Nanobody variants against a bacterial YCII-related protein

Let's begin with a glutamate. It sits on a helix of our target, a bacterial YCII-related domain-containing protein, where it meets both charged and greasy side chains of a nanobody. Every structure I describe is a computed model of the pair, and every binding outcome is a prediction, not a measurement.

Here is the target: MQFVVTAYDHTDPEAFNRRLENRQAHLEGIRAMAKEGTFISGGAILNDEGRMVGSTVHVEFENREALDLWLKSDPYVTGRVWNEIDVREIKLVNITT

And here is the starting nanobody: EVQLVESGGGLVQPGGSLRLSCAASGFDFDKYAMSWVRQAPGKGLEWVATIDDDGGKTDYVDSVQGRFTISRDNAKKSLYLQMNSLRAEDTAVYYCARVIYTKKTGTNVLLKRGQGTLVTVSS

Modelled complex:
Amino acid sequence: MQFVVTAYDHTDPEAFNRRLENRQAHLEGIRAMAKEGTFISGGAILNDEGRMVGSTVHVEFENREALDLWLKSDPYVTGRVWNEIDVREIKLVNITT
Amino acid sequence: EVQLVESGGGLVQPGGSLRLSCAASGFDFDKYAMSWVRQAPGKGLEWVATIDDDGGKTDYVDSVQGRFTISRDNAKKSLYLQMNSLRAEDTAVYYCARVIYTKKTGTNVLLKRGQGTLVTVSS
């Protein structure tokens, strides 16, 4: 099953610093997921000043329960970076050349 | 095809012991971290224990620390869970899982699981 996860960060004065502190650990997990096909695509959501204020990712899991196990352990969740997390099932288009 | 087949579940009294086994096939077993995850009736999935690819690092959820032991035999492509001092709250379906595991952060991503084996702890 494919999902889109759209997350916005906490808005307290230290929230951006927590994102920076947790970014390498988060990307380590994302790179490992990409090698297995669990991470498909994604990136940071930017505000008008170009600062990272959230994330959107396309992922593939067996089901929603498997996705929820990942979210519970991701450094952006455990490190209080992501505040609002929306998860929806999607079907990505297959674009072949 | 990746296949994971759990066995060894059953009915046991509180304070008893069980040993779960998992037979793996269809992938390079010695290249992956493995976990046991469980699902109690009416609950979501709970991570129980993880072992890295060579068996050098293990991790446990606090509620089973000191009672459960995860192990693997890479030559036999097998994963094990020794469960001692079982409690009623350990009642669940137990799944063998191939995972991504990041030792530094405890990140645990379920890639594949089997159909599970039922453990019932009851008087």

We number straight along each chain, without an antibody scheme, which makes our glutamate the target's E36. At the start, the binder's R98 forms a salt bridge with it, Y32 gives it a hydrogen bond, and I100 and L111 rest against it. Nearby, the binder's V109 lies against a hydrophobic patch formed by target M33, F61 and W70, while the framework reaches target E62 and E65. Each trial makes one swap in the best design so far, which I'll call the current lead.

Trial 1. One would expect the N108L variant, compared with the starting design, to bind the target more tightly. This position lies in the binder's CDR3 loop, and asparagine and leucine both make a backbone hydrogen bond to target S73. The side chain becomes greasier, but the contacts don't explain the gain. We carry N108L forward.

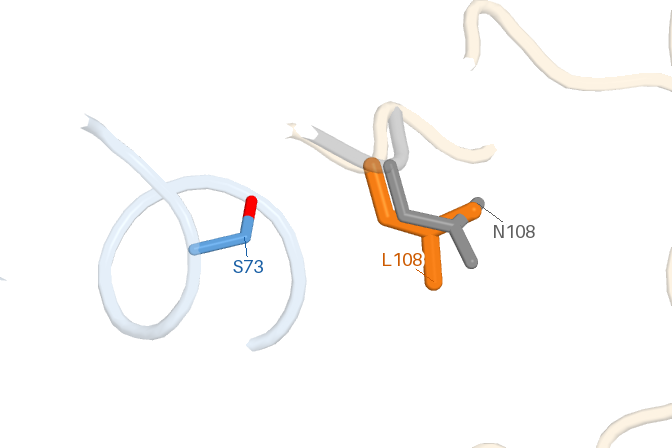
N108L beside target S73, with the old side chain in gray, the new one in orange and the target in blue. Throughout, dashed lines are the polar contacts of just the one model drawn; the description keeps to bonds found in a majority of the models.

Trial 2. What L108A does, basically, is cut predicted binding sharply. Leucine has its backbone bond to target S73, whereas with alanine the binder cannot be placed reliably. Since alanine offers the same backbone groups, I infer that the side chain matters here too.

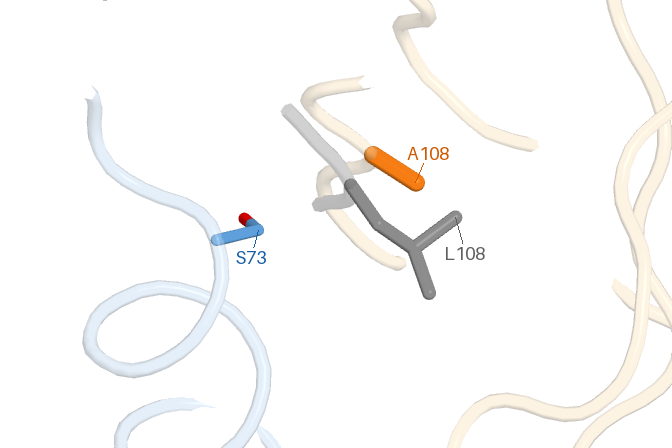
L108A, shown with target S73.

Trial 3. Following R98I, predicted binding to the target is greatly reduced. The arginine, at the base of CDR3, pairs its positive charge with target E36. Isoleucine is short and neutral, and the variant finds no dependable binding position, plausibly because that salt bridge is gone.

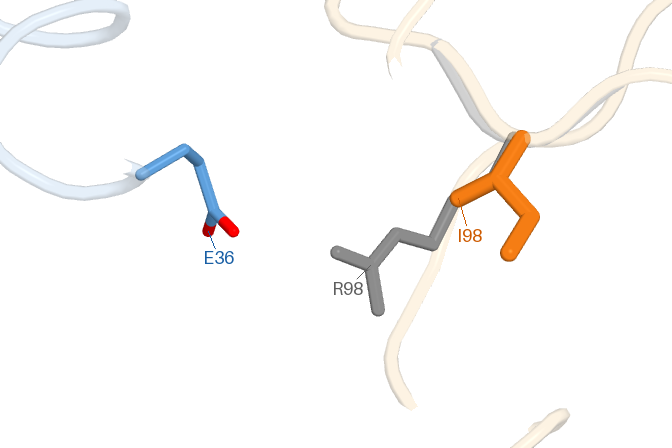
R98I, shown with target E36.

Trial 4. One would expect I100L to bind more weakly than the current lead. In that lead, this CDR3 isoleucine lies against target A32 and M33; leucine touches both and adds E36. Elsewhere, binder L108 picks up target L69 as binder L45 loses it, and binder L110 gains target A66. Added contacts need not mean a better fit, and I suspect isoleucine's shape suits this spot.

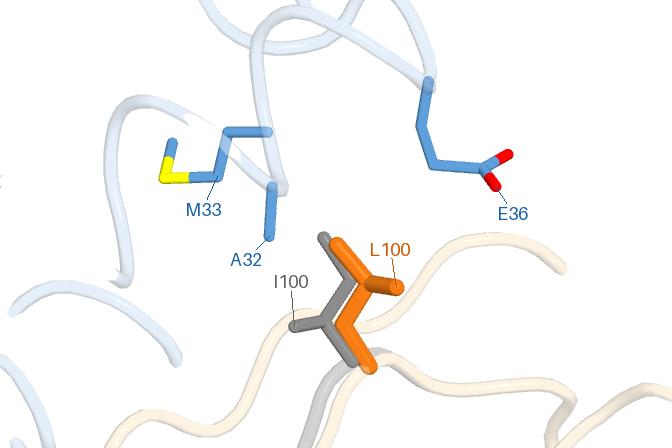
I100L beside target A32, M33 and E36.

Trial 5. What G106M does is lower the computed binding. Glycine and methionine alike only graze target S73 from this CDR3 position, so the long side chain finds no real partner. Target L69 again trades binder L45 for L108. The loop may prefer glycine's flexibility, though the contacts don't establish that.

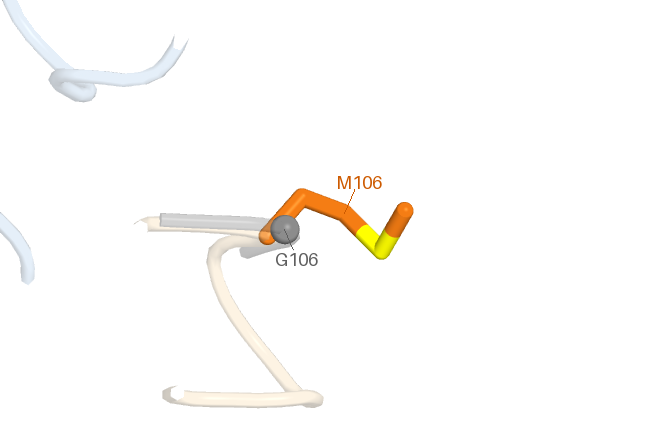
G106M, with no target residue near enough to be drawn.

Trial 6. Following R98S, modelled binding falls steeply. Where arginine has a salt bridge to target E36, serine leaves us without a trustworthy complex. A polar replacement thus fares like the greasy one, which suggests that this position needs arginine's charge and reach.

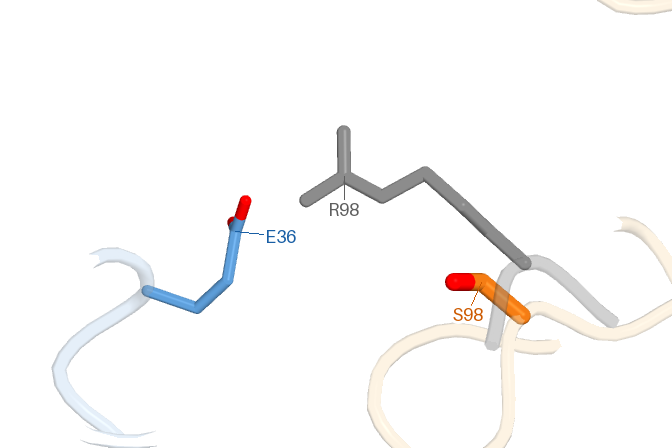
R98S laid onto the earlier design's pose, with target E36.

Trial 7. We would expect V109P to hold the target far more weakly than the current lead does. Valine, in CDR3, nestles against target M33, F61 and W70; with proline, no convincing arrangement emerges. Proline's ring restricts the backbone and removes its amide hydrogen, so it may bend the loop away from that patch.

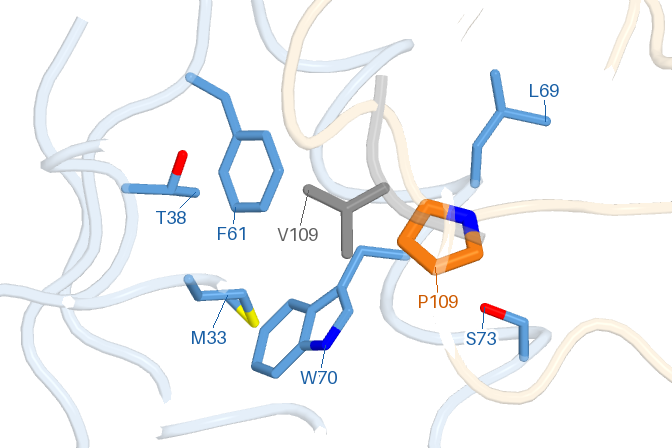
V109P among target M33, T38, F61, L69, W70 and S73.

Trial 8. What L111Y does, basically, is weaken predicted binding a great deal. This CDR3 leucine leans on target E36, and with tyrosine the binder's placement becomes uncertain. Perhaps a broad, rigid ring cannot fit where the branched leucine does.

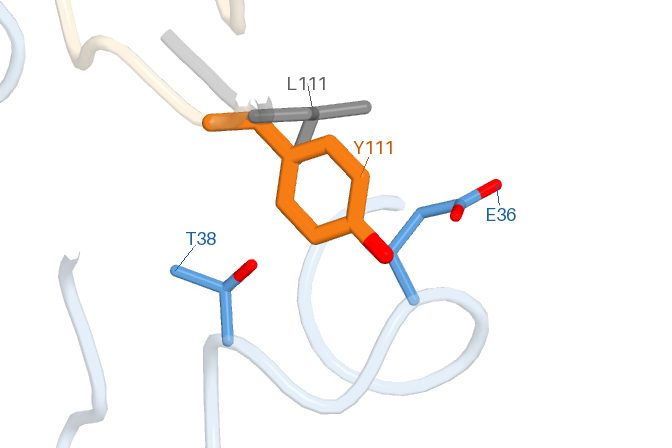
L111Y laid onto the earlier design's pose, with target E36 and T38.

Trial 9. Following Y32N, predicted binding is enhanced. The tyrosine, in CDR1, both hydrogen bonds to target E36 and presses against it, while asparagine makes no lasting contact with the target. Lost contacts hardly explain a gain, although a smaller residue might ease crowding around the glutamate. Y32N joins N108L in the current lead.

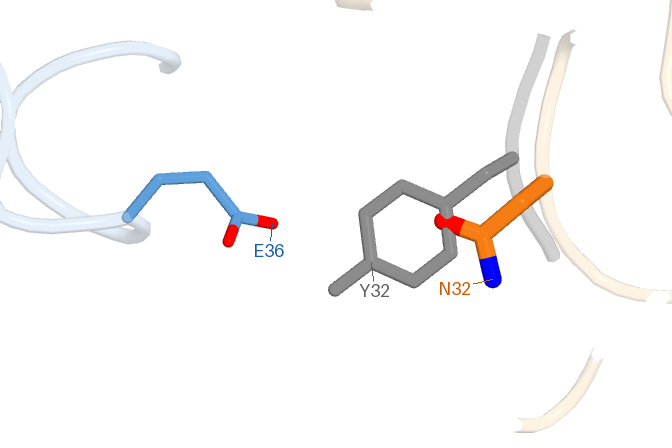
Y32N, shown with target E36.

Trial 10. One would expect the L108K variant to bind much more weakly than the current lead. By now the leucine touches target L69 as well as making its backbone bond to S73. With lysine, the model cannot settle on a complex, so we have no new contacts to tell us why.

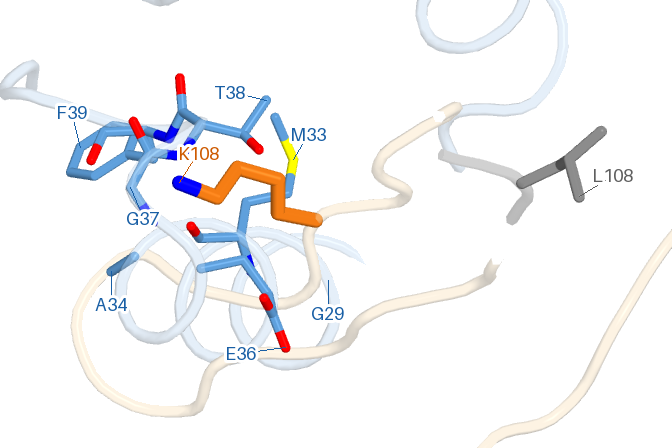
L108K laid onto the earlier design's pose, with target residues including M33, E36 and T38.

Trial 11. What I100V does is reduce computed binding severely. Isoleucine here fits against target A32, M33 and E36. Valine, just one carbon smaller, loses M33 and only brushes the other two. Taken with the leucine result, this suggests that both length and branching matter.

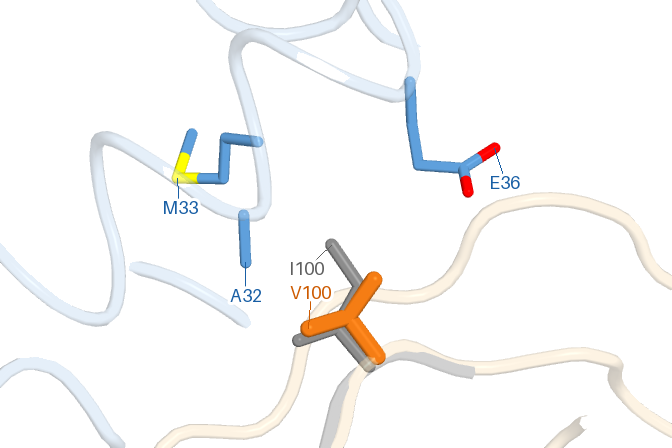
I100V beside target A32, M33 and E36.

Trial 12. Following V109Y, expected binding drops a long way. Valine's contacts with target M33, F61 and W70 give way to a complex too uncertain to interpret. An aromatic patch does not necessarily welcome another ring, and tyrosine is probably too bulky for the space.

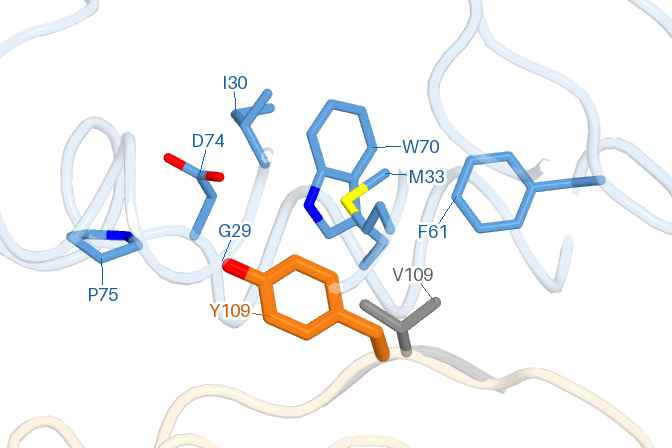
V109Y among target residues including M33, F61 and W70.

Trial 13. One would expect T102L to bind more tightly than the current lead. In that lead, the CDR3 threonine scarcely reaches target E28, whereas leucine rests firmly against it. Glutamate has nonpolar carbons behind its charged tip, and covering them may be what helps. Binder T105 loses its contact with target P75, but the balance is favorable, and we carry T102L forward.

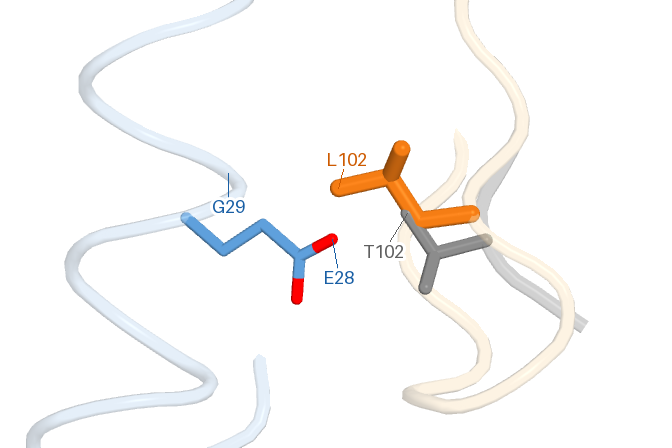
T102L beside target E28 and G29.

Trial 14. What L111H does, basically, is take a heavy toll on predicted binding. Leucine sits against target E36, while the histidine variant has no well-defined position on the target. Together with tyrosine, that points to a preference for an aliphatic side chain over a ring bearing polar atoms.

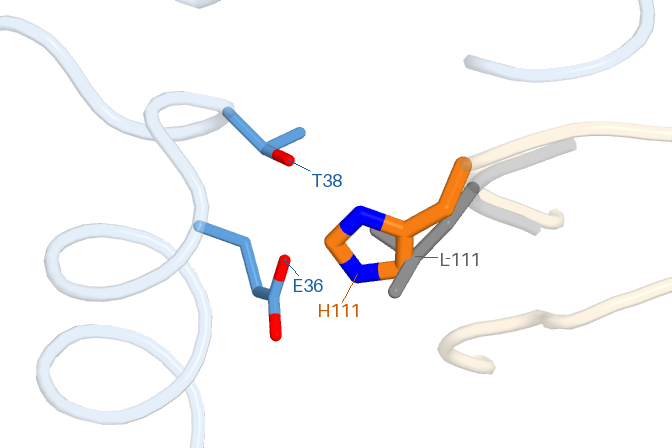
L111H laid onto the earlier design's pose, with target E36 and T38.

Trial 15. Following L108K, now made alongside L102, predicted binding is about unaltered. Lysine keeps the backbone bond to target S73 but gives up target L69. Meanwhile, the binder's framework W47 settles against L69 and hydrogen bonds to its backbone, and binder L110 gains target A66, which may compensate. Compare trial 10, and you see that a swap's effect can depend on the rest of the binder. The current lead keeps leucine.

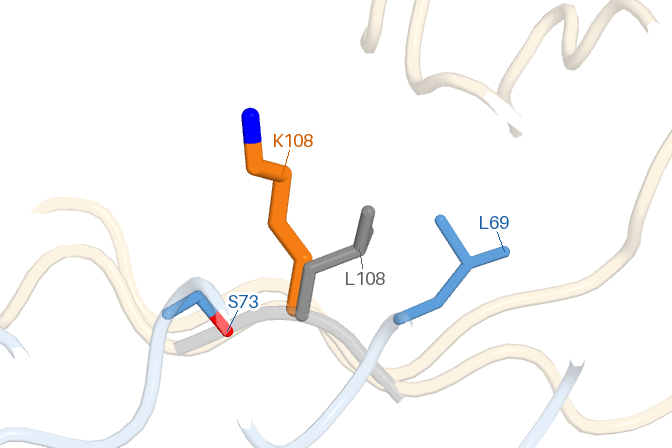
L108K beside target L69 and S73.

Trial 16. One would expect L110F to bind far more weakly than the current lead. Either side chain touches target L69 from CDR3, but the framework suffers. Binder Q39 loses its hydrogen bond to target E65, L45 loses contact with the same glutamate, and R113 loses its salt bridge to target E62. The larger ring may wedge that face of the nanobody away.

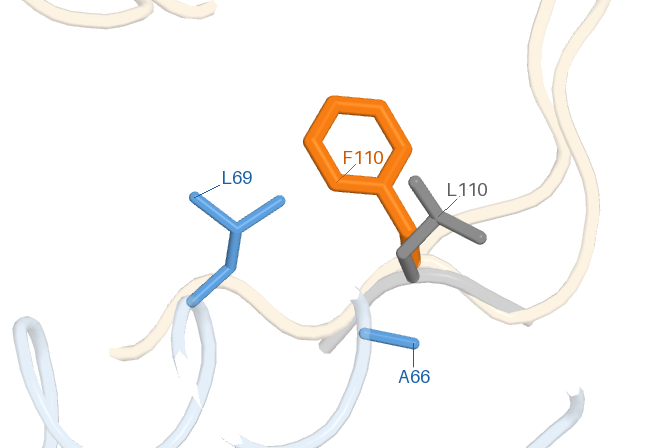
L110F beside target A66 and L69.

The best design, then, is the one from trial 13, carrying Y32N, T102L and N108L. It is predicted to bind far better than the start, and its interface is modelled with confidence.

Here is its sequence: EVQLVESGGGLVQPGGSLRLSCAASGFDFDKNAMSWVRQAPGKGLEWVATIDDDGGKTDYVDSVQGRFTISRDNAKKSLYLQMNSLRAEDTAVYYCARVIYLKKTGTLVLLKRGQGTLVTVSS

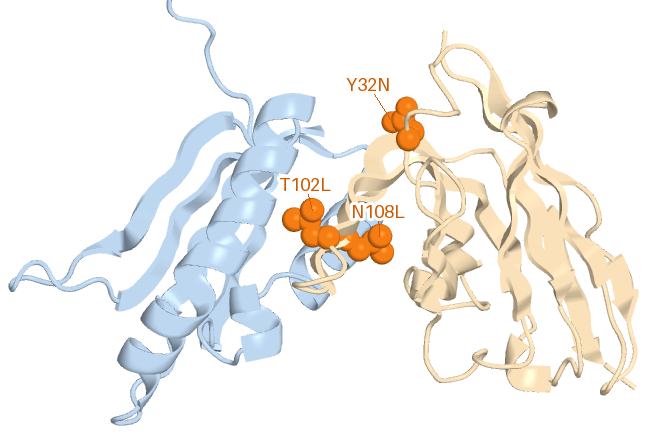
The whole final complex, with the target pale blue, the binder pale orange and the side chains that differ from the start as orange spheres.

So what does this target want? The predictions favor an interface carried mainly by CDR3, with arginine at binder position 98 to pair with target E36, isoleucine at 100 to span A32, M33 and E36, a compact valine at 109 against M33, F61 and W70, and leucine at 111 beside E36. They also favor leucines at 102, against target E28, and at 108 and 110, against target L69, although lysine does about as well at 108 once L102 is present. On the framework side, the favored design keeps binder Q39 and L45 on target E65, and binder R113 paired with target E62.

At binder position 32 the predictions prefer asparagine to tyrosine, and at 106 glycine to methionine. They argue against removing the charge at 98, shortening or rebranching 100, trimming 108 to alanine, and putting proline at 109. And from 109 through 111, where every aromatic replacement tried costs dearly, they favor keeping the side chains branched and aliphatic.